# Reading an antibody interface with DinB

The target is the putative damage-inducible protein DinB from Nocardiopsaceae, and the binder is an antibody Fv.

Target sequence: MTDATPGPTAPAAFSASTDPARPVGDTAPLPGPLTVDQVAPWVLGTTTADERATLTGFLDYLRWAAARKARGLTDSDSRRRLVPSDTTVAGVLRHLTLVERNWFQRVLRADPAVEDELRPLLAAVESTFTVPDHTPIAAVIADYERECARSRAAVADHALDHAADHDELGPVSLRWILVHMIEETARHAGHLDILREQTDGTTGDRDPA

Starting antibody: VH: QVQLQESGPGLVKPSETLSLTCTVSGFPVNSYKNHWVRQAPGKGLEWLGVIYQLGGTNYNTPFTSRLTISVDTSKNQFSLKLSSVTAADTAVYYCARSDFKAFDHWGQGTLVTVSS VL: EIVLTQSPDFQSVTPKEKVTITCRASQSVYTNLHWYQQKPDQSPKLLIKHVNTLQSGIPSRFSGSGSGTDFTLTINSLEAEDAATYYCQQYYGSPKTFGQGTKLEIK

Computed backbone of the complex, before any changes:
């Protein structure tokens, strides 16, 4: 089976972790069409990186992995209920979009418009997995990638020790937020792996079917 | 209907502990962040610290070793203790609630004088 | 911590004049800034939330503007009752901090 989805954006310059003019950790986002073999050199470039590059690199890899498991699905397959809960591929990716927005825009940036938007959704967390009928999976992926870009912009403006004021938890550092987002994204990437395999047999980090 | 009211001794001896209570009405004390702010005579506002909805606290850096903020949900109150006071701690002490990070309701303030 | 520096510290003003008070942050606080008014012997009162949102009951002669590090409170056509001390307060970072205050007195 050939890789039918090589993106037009395959990187010729997968070297963002080595840019001497920028702090390690300002890596460019991974292009979504990349296969695992194309991403491996980027991952290896982070193994001796400083703390910022390590944390942002792990999160960016997991963002790529999560989005990748939705690529190539039909709209109907992305909304299939494959477990007893109402969890779907599209729903998990929407949830991750809102979790990104919560931690980087609502908490880190303290953006009042985002606070107003998310306050009711956070009171009913299960609704964060709901995707309106007829929503194209391409739109769900685009929303997630756009939110991740907004998150990267927020992260670039803060030191790891910068403490944001969380209403319930108290002060939380950018370092803590990054670790929590790695945890959150990794857990849901694993859910997406299983849901994708149940949909069309695609497994793990292997090439799309 | 939202009200906050400070209470406690107005005179405290140096080296002793300043202790104040804020009684709130119109909301459950643990449903908002609640703060202590003080103002020395003729000076500006100085944020002292906050108690969060889950009971954690955060104190302004100069006060981290001397300040304790606590909550008593059964009395709908939160409290301040400031140990080892000096004349520099003489101030009007305000309790305040924040909603979306703005101090939207303040107590009337209580003057505490540190004097021998 | 994020330091807020207000200008001027003090201003003697004439009724009906336009008054401008500035607040400069030591780093960007985006639009996460409030203004408070404190009249003599009173508690502070929230005046303007989130740079430019007037609170209920605040006269329309008050307005706010700015973003990033530079913020302005404006009183168009000052009235005698506006004699007070004004404080900016940032809520972007922790700890929360106030400016040192700007006192307005009537000439």
């Amino acid at each position: 089976m050939t890789d039918a989805t090589p993106g037009p954006t395959a990187p010729a310059a997968f070297s963002a972790s080595t840019d001497p003019a920028r702090p390690v950790g300002d890596t460019a986002p991974l292009p979504g069409p990349l296969t695992v073999d194309q991403v491996a050199p980027w991952v290896l470039g982070t193994t001796t990186a400083d703390e910022r590059a390590t944390l942002t690199g792990f999160l960016d890899y997991l963002r790529w992995a999560a989005a990748r498991k939705a690529r190539g699905l039909t709209d109907s397959d992305s909304r299939r209920r494959l477990v007893p809960s109402d969890t779907t591929v599209a729903g998990v990716l929407r949830h991750l979009t809102l979790v990104e927005r919560n931690w980087f825009q609502r908490v880190l940036r303290a953006d009042p418009a985002v606070e107003d938007e998310l306050r009711p959704l956070l009171a009913a967390v299960e609704s964060t997995f709901t995707v309106p009928d007829h929503t194209p999976i391409a739109a769900v992926i685009a929303d997630y990638e756009r939110e991740c870009a907004r998150s990267r912009a927020a992260v670039a403006d803060h030191a790891l020790d910068h403490a944001a004021d969380h209403d319930e938890l108290g002060p939380v550092s950018l370092r803590w937020i990054l670790v929590h987002m790695i945890e959150e994204t990794a857990r849901h990437a694993g859910h997406l792996d299983i849901l994708r395999e149940q949909t069309d047999g695609t497994t793990g980090d292997r090439d799309p079917a | 209907q939202v009200q906050l009211q400070e209470s406690g001794p107005g005179l405290v001896k140096p080296s002793e502990t300043l202790s104040l209570t804020c009684t709130v009405s119109g909301f459950p004390v643990n449903s908002y962040k609640n703060h202590w702010v003080r103002q020395a005579p003729g000076k500006g506002l100085e944020w002292l610290g906050v108690i969060y909805q889950l009971g954690g606290t955060n104190y302004n850096t100069p006060f981290t070793s001397r300040l304790t903020i606590s909550v008593d949900t059964s009395k709908n109150q939160f409290s301040l203790k400031l140990s080892s006071v000096t004349a520099a701690d003489t101030a009007v002490y305000y309790c305040a609630r924040s909603d979306f990070k703005a101090f939207d309701h303040w107590g009337q303030g209580t003057l505490v004088t540190v004097s021998s | 911590e994020i330091v807020l520096t207000q200008s001027p510290d003090f201003q003697s003003v004439t009724p009906k004049e336009k008054v401008t008070i500035t607040c400069r942050a030591s780093q960007s606080v985006y639009t996460n800034l409030h203004w408070y008014q404190q009249k003599p012997d009173q508690s502070p009162k929230l005046l303007i939330k989130h740079v430019n949102t007037l609170q209920s009951g605040i006269p329309s002669r008050f307005s706010g503007s700015g973003s990033g590090t530079d913020f302005t409170l404006t009183i168009n056509s000052l009235e005698a009752e506006d004699a007070a001390t004004y404080y900016c307060q940032q809520y972007y970072g922790s700890p929360k901090t106030f400016g040192q205050g700007t006192k307005l007195e009537i000439k």

Numbering runs sequentially along each chain. All structures and outcomes here come from computation, and none has been confirmed by experiment.

The site includes an acidic target loop bearing Asp165, Asp167 and Glu168, and a partly helical stretch from Leu108 to Arg119. The starting antibody is the first baseline, the design against which a mutant is judged.

## Mutant 1

Heavy-chain Leu54 to Glu with light-chain Ser94 to Asn is predicted to destabilize the complex greatly. In the baseline, Leu54 of CDR-H2 rests against target Glu168, while Ser94 of CDR-L3 grazes target Ala163. The mutant cannot be placed reliably. Repulsion from Glu168 is plausible, but either substitution could be responsible.

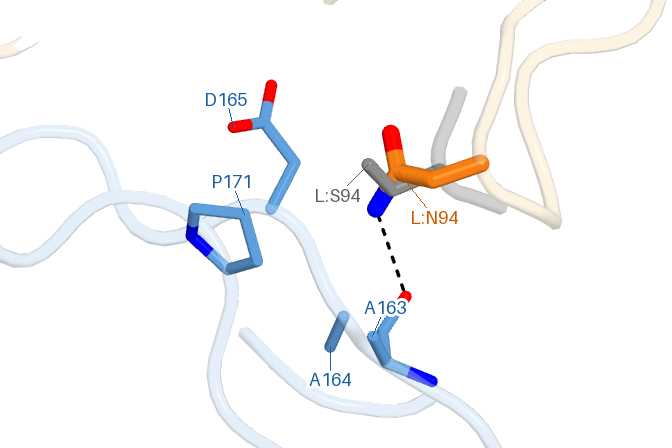
Light-chain Ser94 to Asn is shown near target Ala163 and Asp165, with the old side chain gray, the new orange and the target blue. Here and below, any dashes link polar atoms that lie close in one sampled model; the discussion ignores those that don't recur across predictions.

## Mutant 2

With heavy-chain Phe100 to Leu and light-chain His50 to Arg, the modelled interaction gets much weaker. The original rings, in CDR-H3 and CDR-L2, lie against target Glu115 and Pro112 respectively. No dependable structure shows what their replacements do, and the baseline stands.

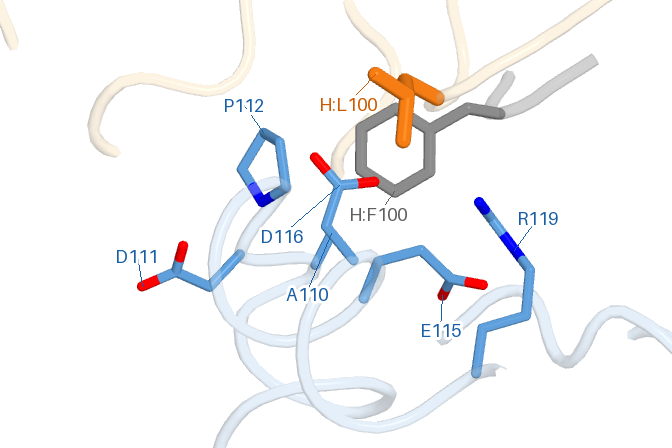
Heavy-chain Phe100 to Leu appears beside target Pro112 and Glu115.

## Mutant 3

Heavy-chain Lys33 to Asp and Phe100 to Met, plus light-chain Gly93 to Phe, are computed to be very unfavorable. Lys33 of CDR-H1 forms salt bridges with target Asp165 and Asp167, so reversing its charge probably turns attraction into repulsion. The new arrangement is uncertain, however, and the other substitutions may contribute.

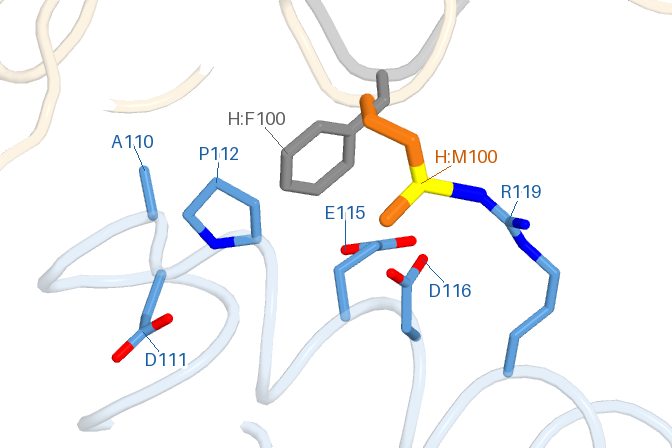
Heavy-chain Phe100 to Met is drawn with target Glu115 and Arg119.

## Mutant 4

Combining heavy-chain Tyr52 to Met and Asn58 to Leu with light-chain Ser94 to Glu is predicted to diminish binding sharply. In CDR-H2, Tyr52 lies along the acidic loop and hydrogen-bonds to target Asp165, while Asn58 meets target Pro171. Methionine offers neither ring nor hydroxyl, a likely cost, though the mutant's position is unresolved.

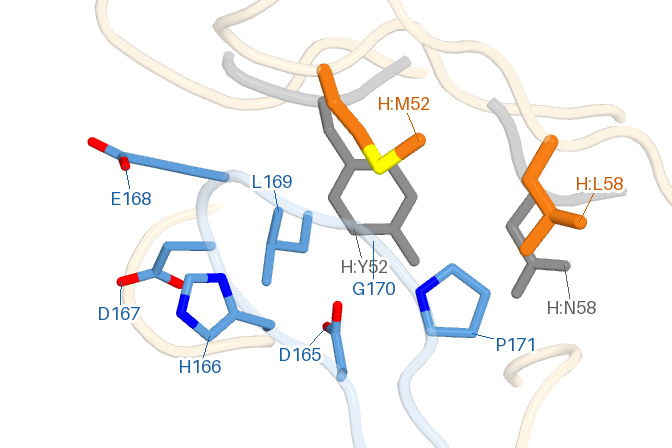
Heavy-chain Tyr52 to Met and Asn58 to Leu face target Asp165 through Pro171.

## Mutant 5

Heavy-chain Lys101 to His with light-chain Asn32 to Phe is predicted to be harmless, with no gain. In CDR-H3, histidine rests on target Asp165, replacing a hydrogen bond to its backbone and a salt bridge to target Asp167. In CDR-L1, phenylalanine likewise trades a backbone hydrogen bond for packing at target Arg109. Packing may offset the polar losses. Neither substitution is kept.

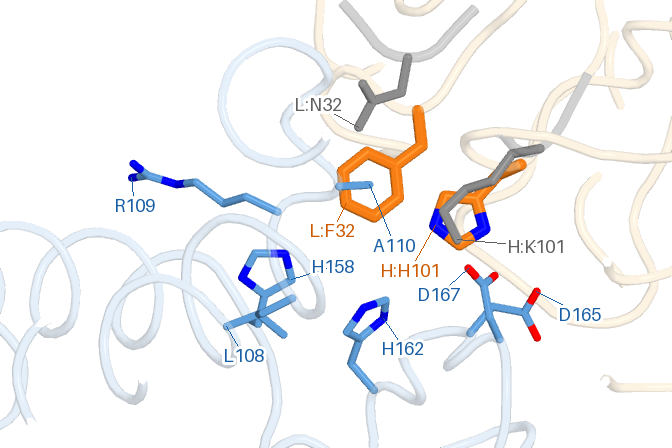
Light-chain Asn32 to Phe and heavy-chain Lys101 to His appear with target Arg109, Asp165 and Asp167.

## Mutant 6

Heavy-chain Leu54 to Asp, with light-chain Gly93 to Tyr and Ser94 to Pro, is predicted to be very harmful. No trustworthy complex emerges. An acid again replaces the leucine beside target Glu168, suggesting repulsion, but proline could also reshape CDR-L3 near target Ala163.

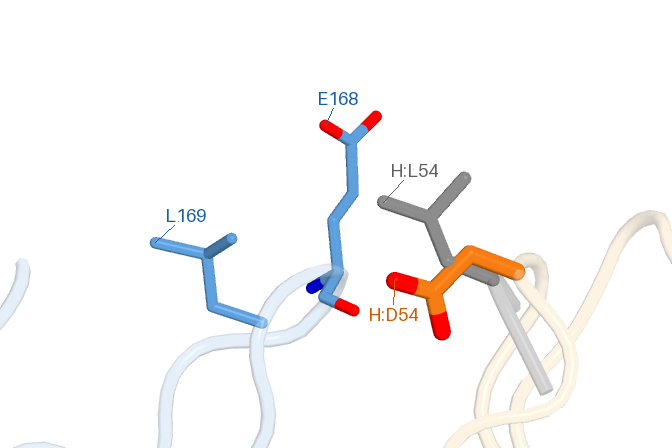
Heavy-chain Leu54 to Asp is overlaid on the baseline pose near target Glu168 and Leu169.

## Mutant 7

After heavy-chain Leu54 to Phe and Lys101 to Trp, plus light-chain Asn32 to Trp, the modelled interaction is far weaker. All three enlarge side chains already touching the target, and one removes a charge paired with target Asp167. Without a reliable structure, crowding remains a guess.

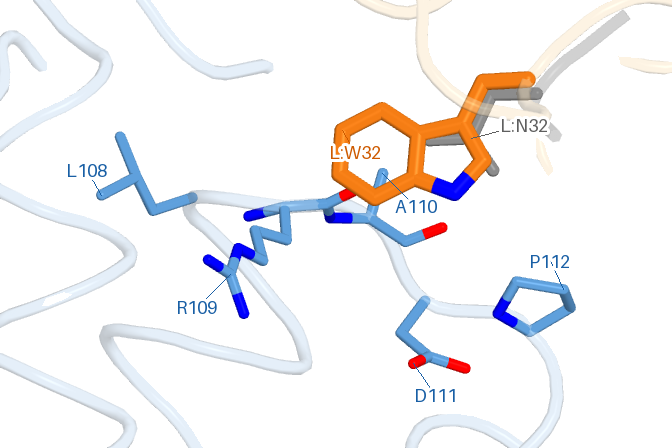
Light-chain Asn32 to Trp is overlaid on the baseline pose near target Arg109 and Ala110.

## Mutant 8

Heavy-chain Ser98 to Ala, with light-chain Gln55 to Met and Gly93 to Val, is predicted to boost binding and becomes the baseline. The first two positions make no consistent target contact before or after, and Val93 only brushes target His162. Heavy-chain Phe100 gains packing against target Ala110 and Asp111, so the benefit may be indirect.

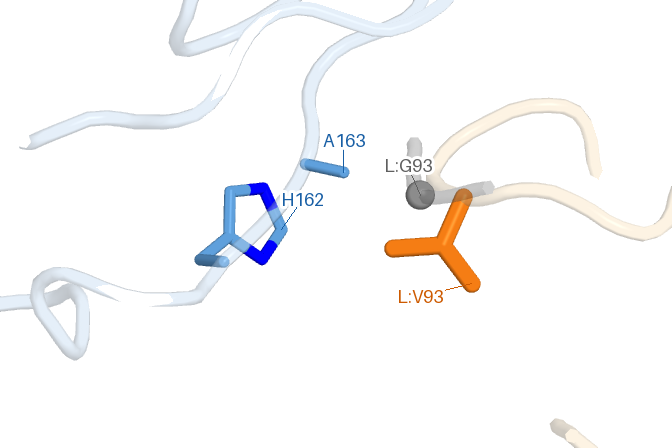
Light-chain Gly93 to Val is shown with target His162 and Ala163.

## Mutant 9

Heavy-chain Phe100 to Pro and light-chain Thr31 to Glu are predicted to stabilize the complex, and both carry forward. Of phenylalanine's contacts, proline keeps only target Glu115. In CDR-L1, where threonine grazed target Pro112, glutamate packs against it and forms a salt bridge with target Arg109.

Light-chain Tyr30, Asn32 and Tyr92 also gain contacts along target Leu108 to Ala110. Charge pairing may help seat the light chain, though neither substitution is tested alone.

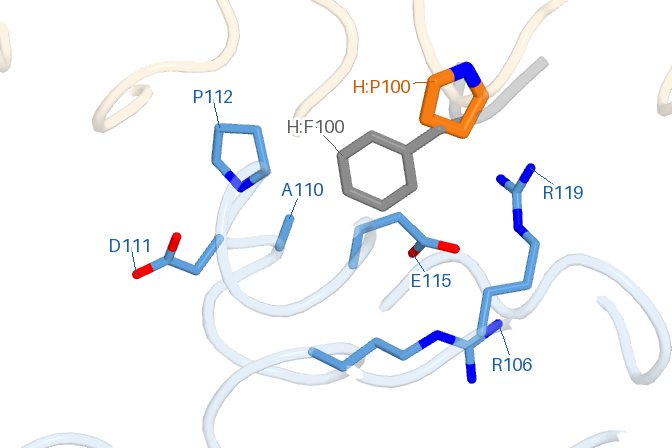
Heavy-chain Phe100 to Pro sits among target Ala110, Pro112 and Glu115.

## Mutant 10

Heavy-chain Gln53 to Arg, with light-chain His50 to Tyr and Tyr92 to Asp, is computed to be strongly unfavorable. Tyr92 of CDR-L3 hydrogen-bonds to target His158 and the Leu108 backbone, and packs against target Arg109, Ala110 and His162. The short aspartate merely skims His162, and light-chain Glu31 loses its salt bridge. These losses probably outweigh Arg53's new bridge to target Glu168.

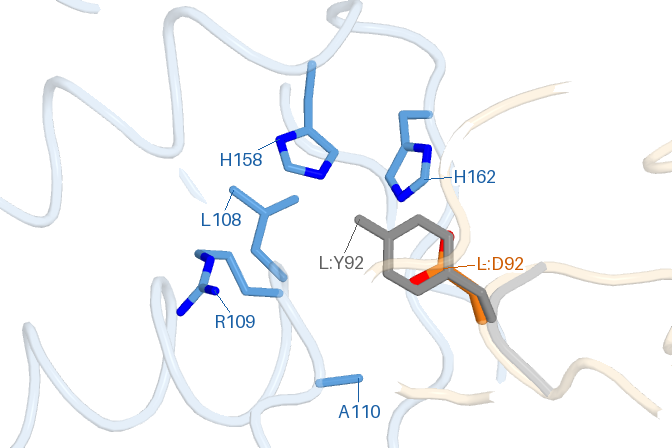
Light-chain Tyr92 to Asp is drawn with target Leu108, His158 and His162.

## Mutant 11

Heavy-chain Gln53 to Asn and light-chain Val93 to Tyr leave the modelled interaction essentially unchanged, so the baseline stays. Position 53 in CDR-H2 hydrogen-bonds to target Asp167 backbone to backbone, which a shorter side chain preserves. Tyr93 settles against target His162 without evident net benefit.

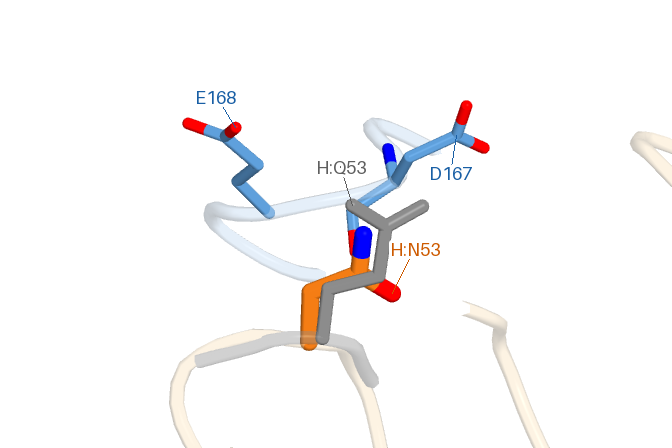
Heavy-chain Gln53 to Asn appears beside target Asp167 and Glu168.

## Mutant 12

Pairing heavy-chain Gln53 to Tyr with light-chain Tyr92 to Thr is predicted to diminish binding greatly. Tyr53 adds a hydrogen bond to target Asp167, but Thr92 makes only glancing contacts. As in mutant 10, a small residue seems unable to span target Leu108 and His158 as tyrosine does.

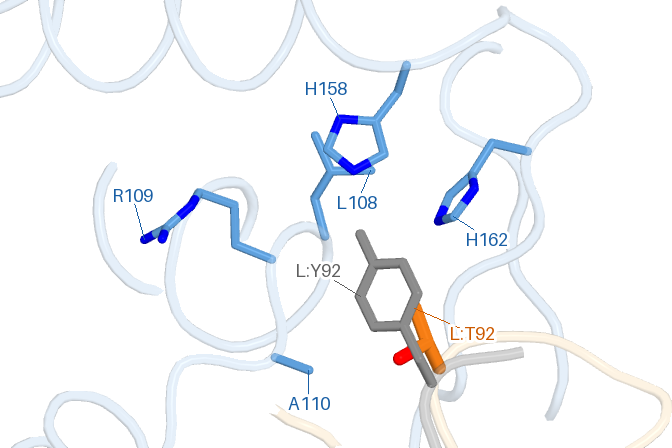
Light-chain Tyr92 to Thr is shown with target Leu108, Arg109 and His158.

## Mutant 13

Heavy-chain Gln53 to Leu with light-chain Tyr91 to Thr is predicted to be helpful and gives the next baseline. Leucine retains glutamine's contacts with target Asp167 and Glu168. In CDR-L3, threonine gives up a faint touch on target Asp165, and heavy-chain Lys101 leaves target Ala110. These contacts do not explain the gain.

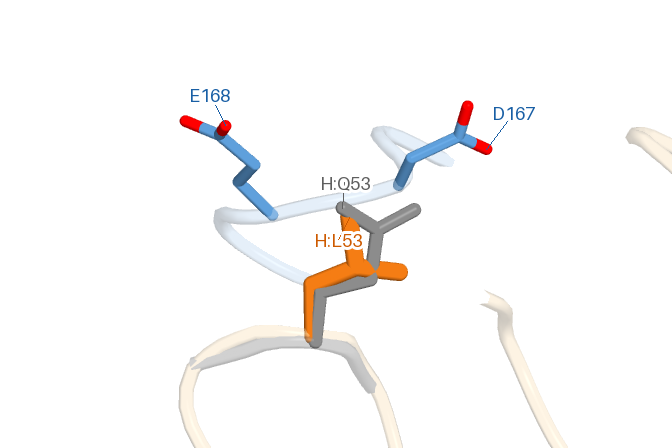
Heavy-chain Gln53 to Leu faces target Asp167 and Glu168.

## Mutant 14

With heavy-chain Asn58 to Phe and light-chain Asn32 to Tyr, the modelled interaction weakens severely. Phe58 still meets target Pro171, and Tyr32 keeps the hydrogen bond to target Ala110 while adding packing. Yet light-chain Tyr30, Glu31 and Tyr92 all lose contacts with target Arg109, suggesting that the cost lies in disturbed neighbours.

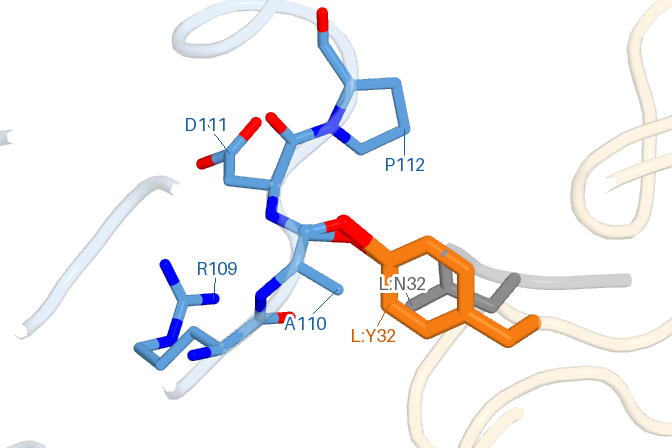
Light-chain Asn32 to Tyr is drawn with target Arg109 through Pro112.

## Mutant 15

Heavy-chain Pro100 to Phe and Lys101 to Arg are computed to be about neutral and are not retained. Phenylalanine regains packing on target Ala110 through Pro112, and heavy-chain Asp99 pairs with target Arg119. Arginine keeps lysine's hydrogen bond to the target Asp165 backbone but lacks its salt bridge. Gains and losses may cancel.

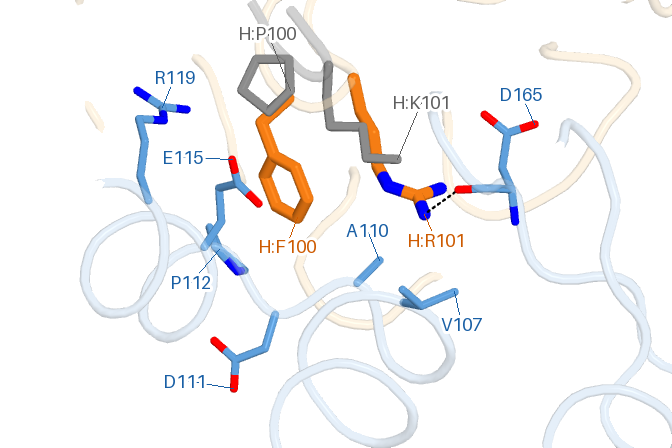
Heavy-chain Pro100 to Phe and Lys101 to Arg appear with target Ala110, Glu115 and Asp165.

## Mutant 16

Heavy-chain Tyr52 to Arg, with light-chain Asn32 to Leu and Val93 to Thr, is predicted to be highly destabilizing. Despite its complementary charge, arginine loses tyrosine's hydrogen bond to target Asp165 and much of its packing. Heavy-chain Leu53 lets go of target Asp167, and Leu32 touches target Ala110 without a hydrogen bond. Fit may matter more than charge here.

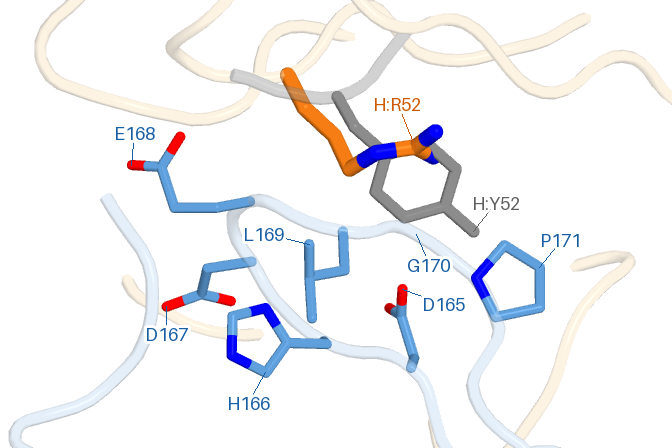
Heavy-chain Tyr52 to Arg is shown along target Asp165 through Pro171.

## The resulting design

Mutant 13 is best overall, with far stronger predicted binding than the start. It carries heavy-chain Gln53 to Leu, Ser98 to Ala and Phe100 to Pro, plus light-chain Thr31 to Glu, Gln55 to Met, Tyr91 to Thr and Gly93 to Val.

Final antibody: VH: QVQLQESGPGLVKPSETLSLTCTVSGFPVNSYKNHWVRQAPGKGLEWLGVIYLLGGTNYNTPFTSRLTISVDTSKNQFSLKLSSVTAADTAVYYCARADPKAFDHWGQGTLVTVSS VL: EIVLTQSPDFQSVTPKEKVTITCRASQSVYENLHWYQQKPDQSPKLLIKHVNTLMSGIPSRFSGSGSGTDFTLTINSLEAEDAATYYCQQTYVSPKTFGQGTKLEIK

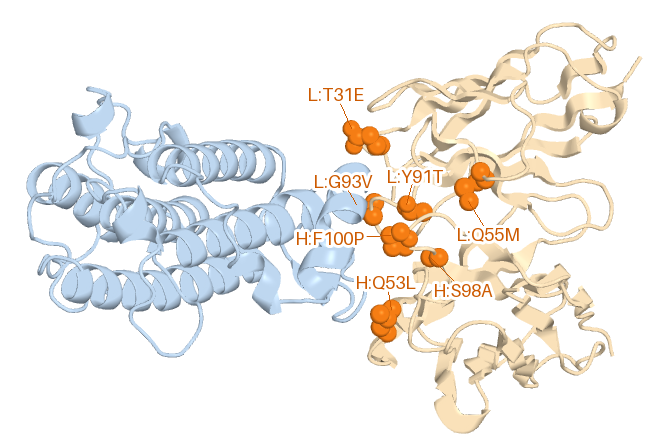
The final complex has the target pale blue, the antibody pale orange and substituted side chains as orange spheres.

## What this target wants

At the acidic loop, the predictions favor designs with positive heavy-chain Lys33 and light-chain Lys96, the ring and hydroxyl of heavy-chain Tyr52, and nonpolar heavy-chain Leu54. Around target Arg109, they favor a light-chain network of acidic Glu31, small polar Asn32, and aromatic Tyr30 and Tyr92. Heavy-chain positions 53, 100 and 101 and light-chain position 93 accept some variety.

The predictions argue against acids facing the acidic loop, replacing heavy-chain Tyr52, or shrinking light-chain Tyr92. Bulk at light-chain position 32 looks risky, although phenylalanine is tolerated in one pairing. Because the substitutions come in groups, each single-position preference remains an inference.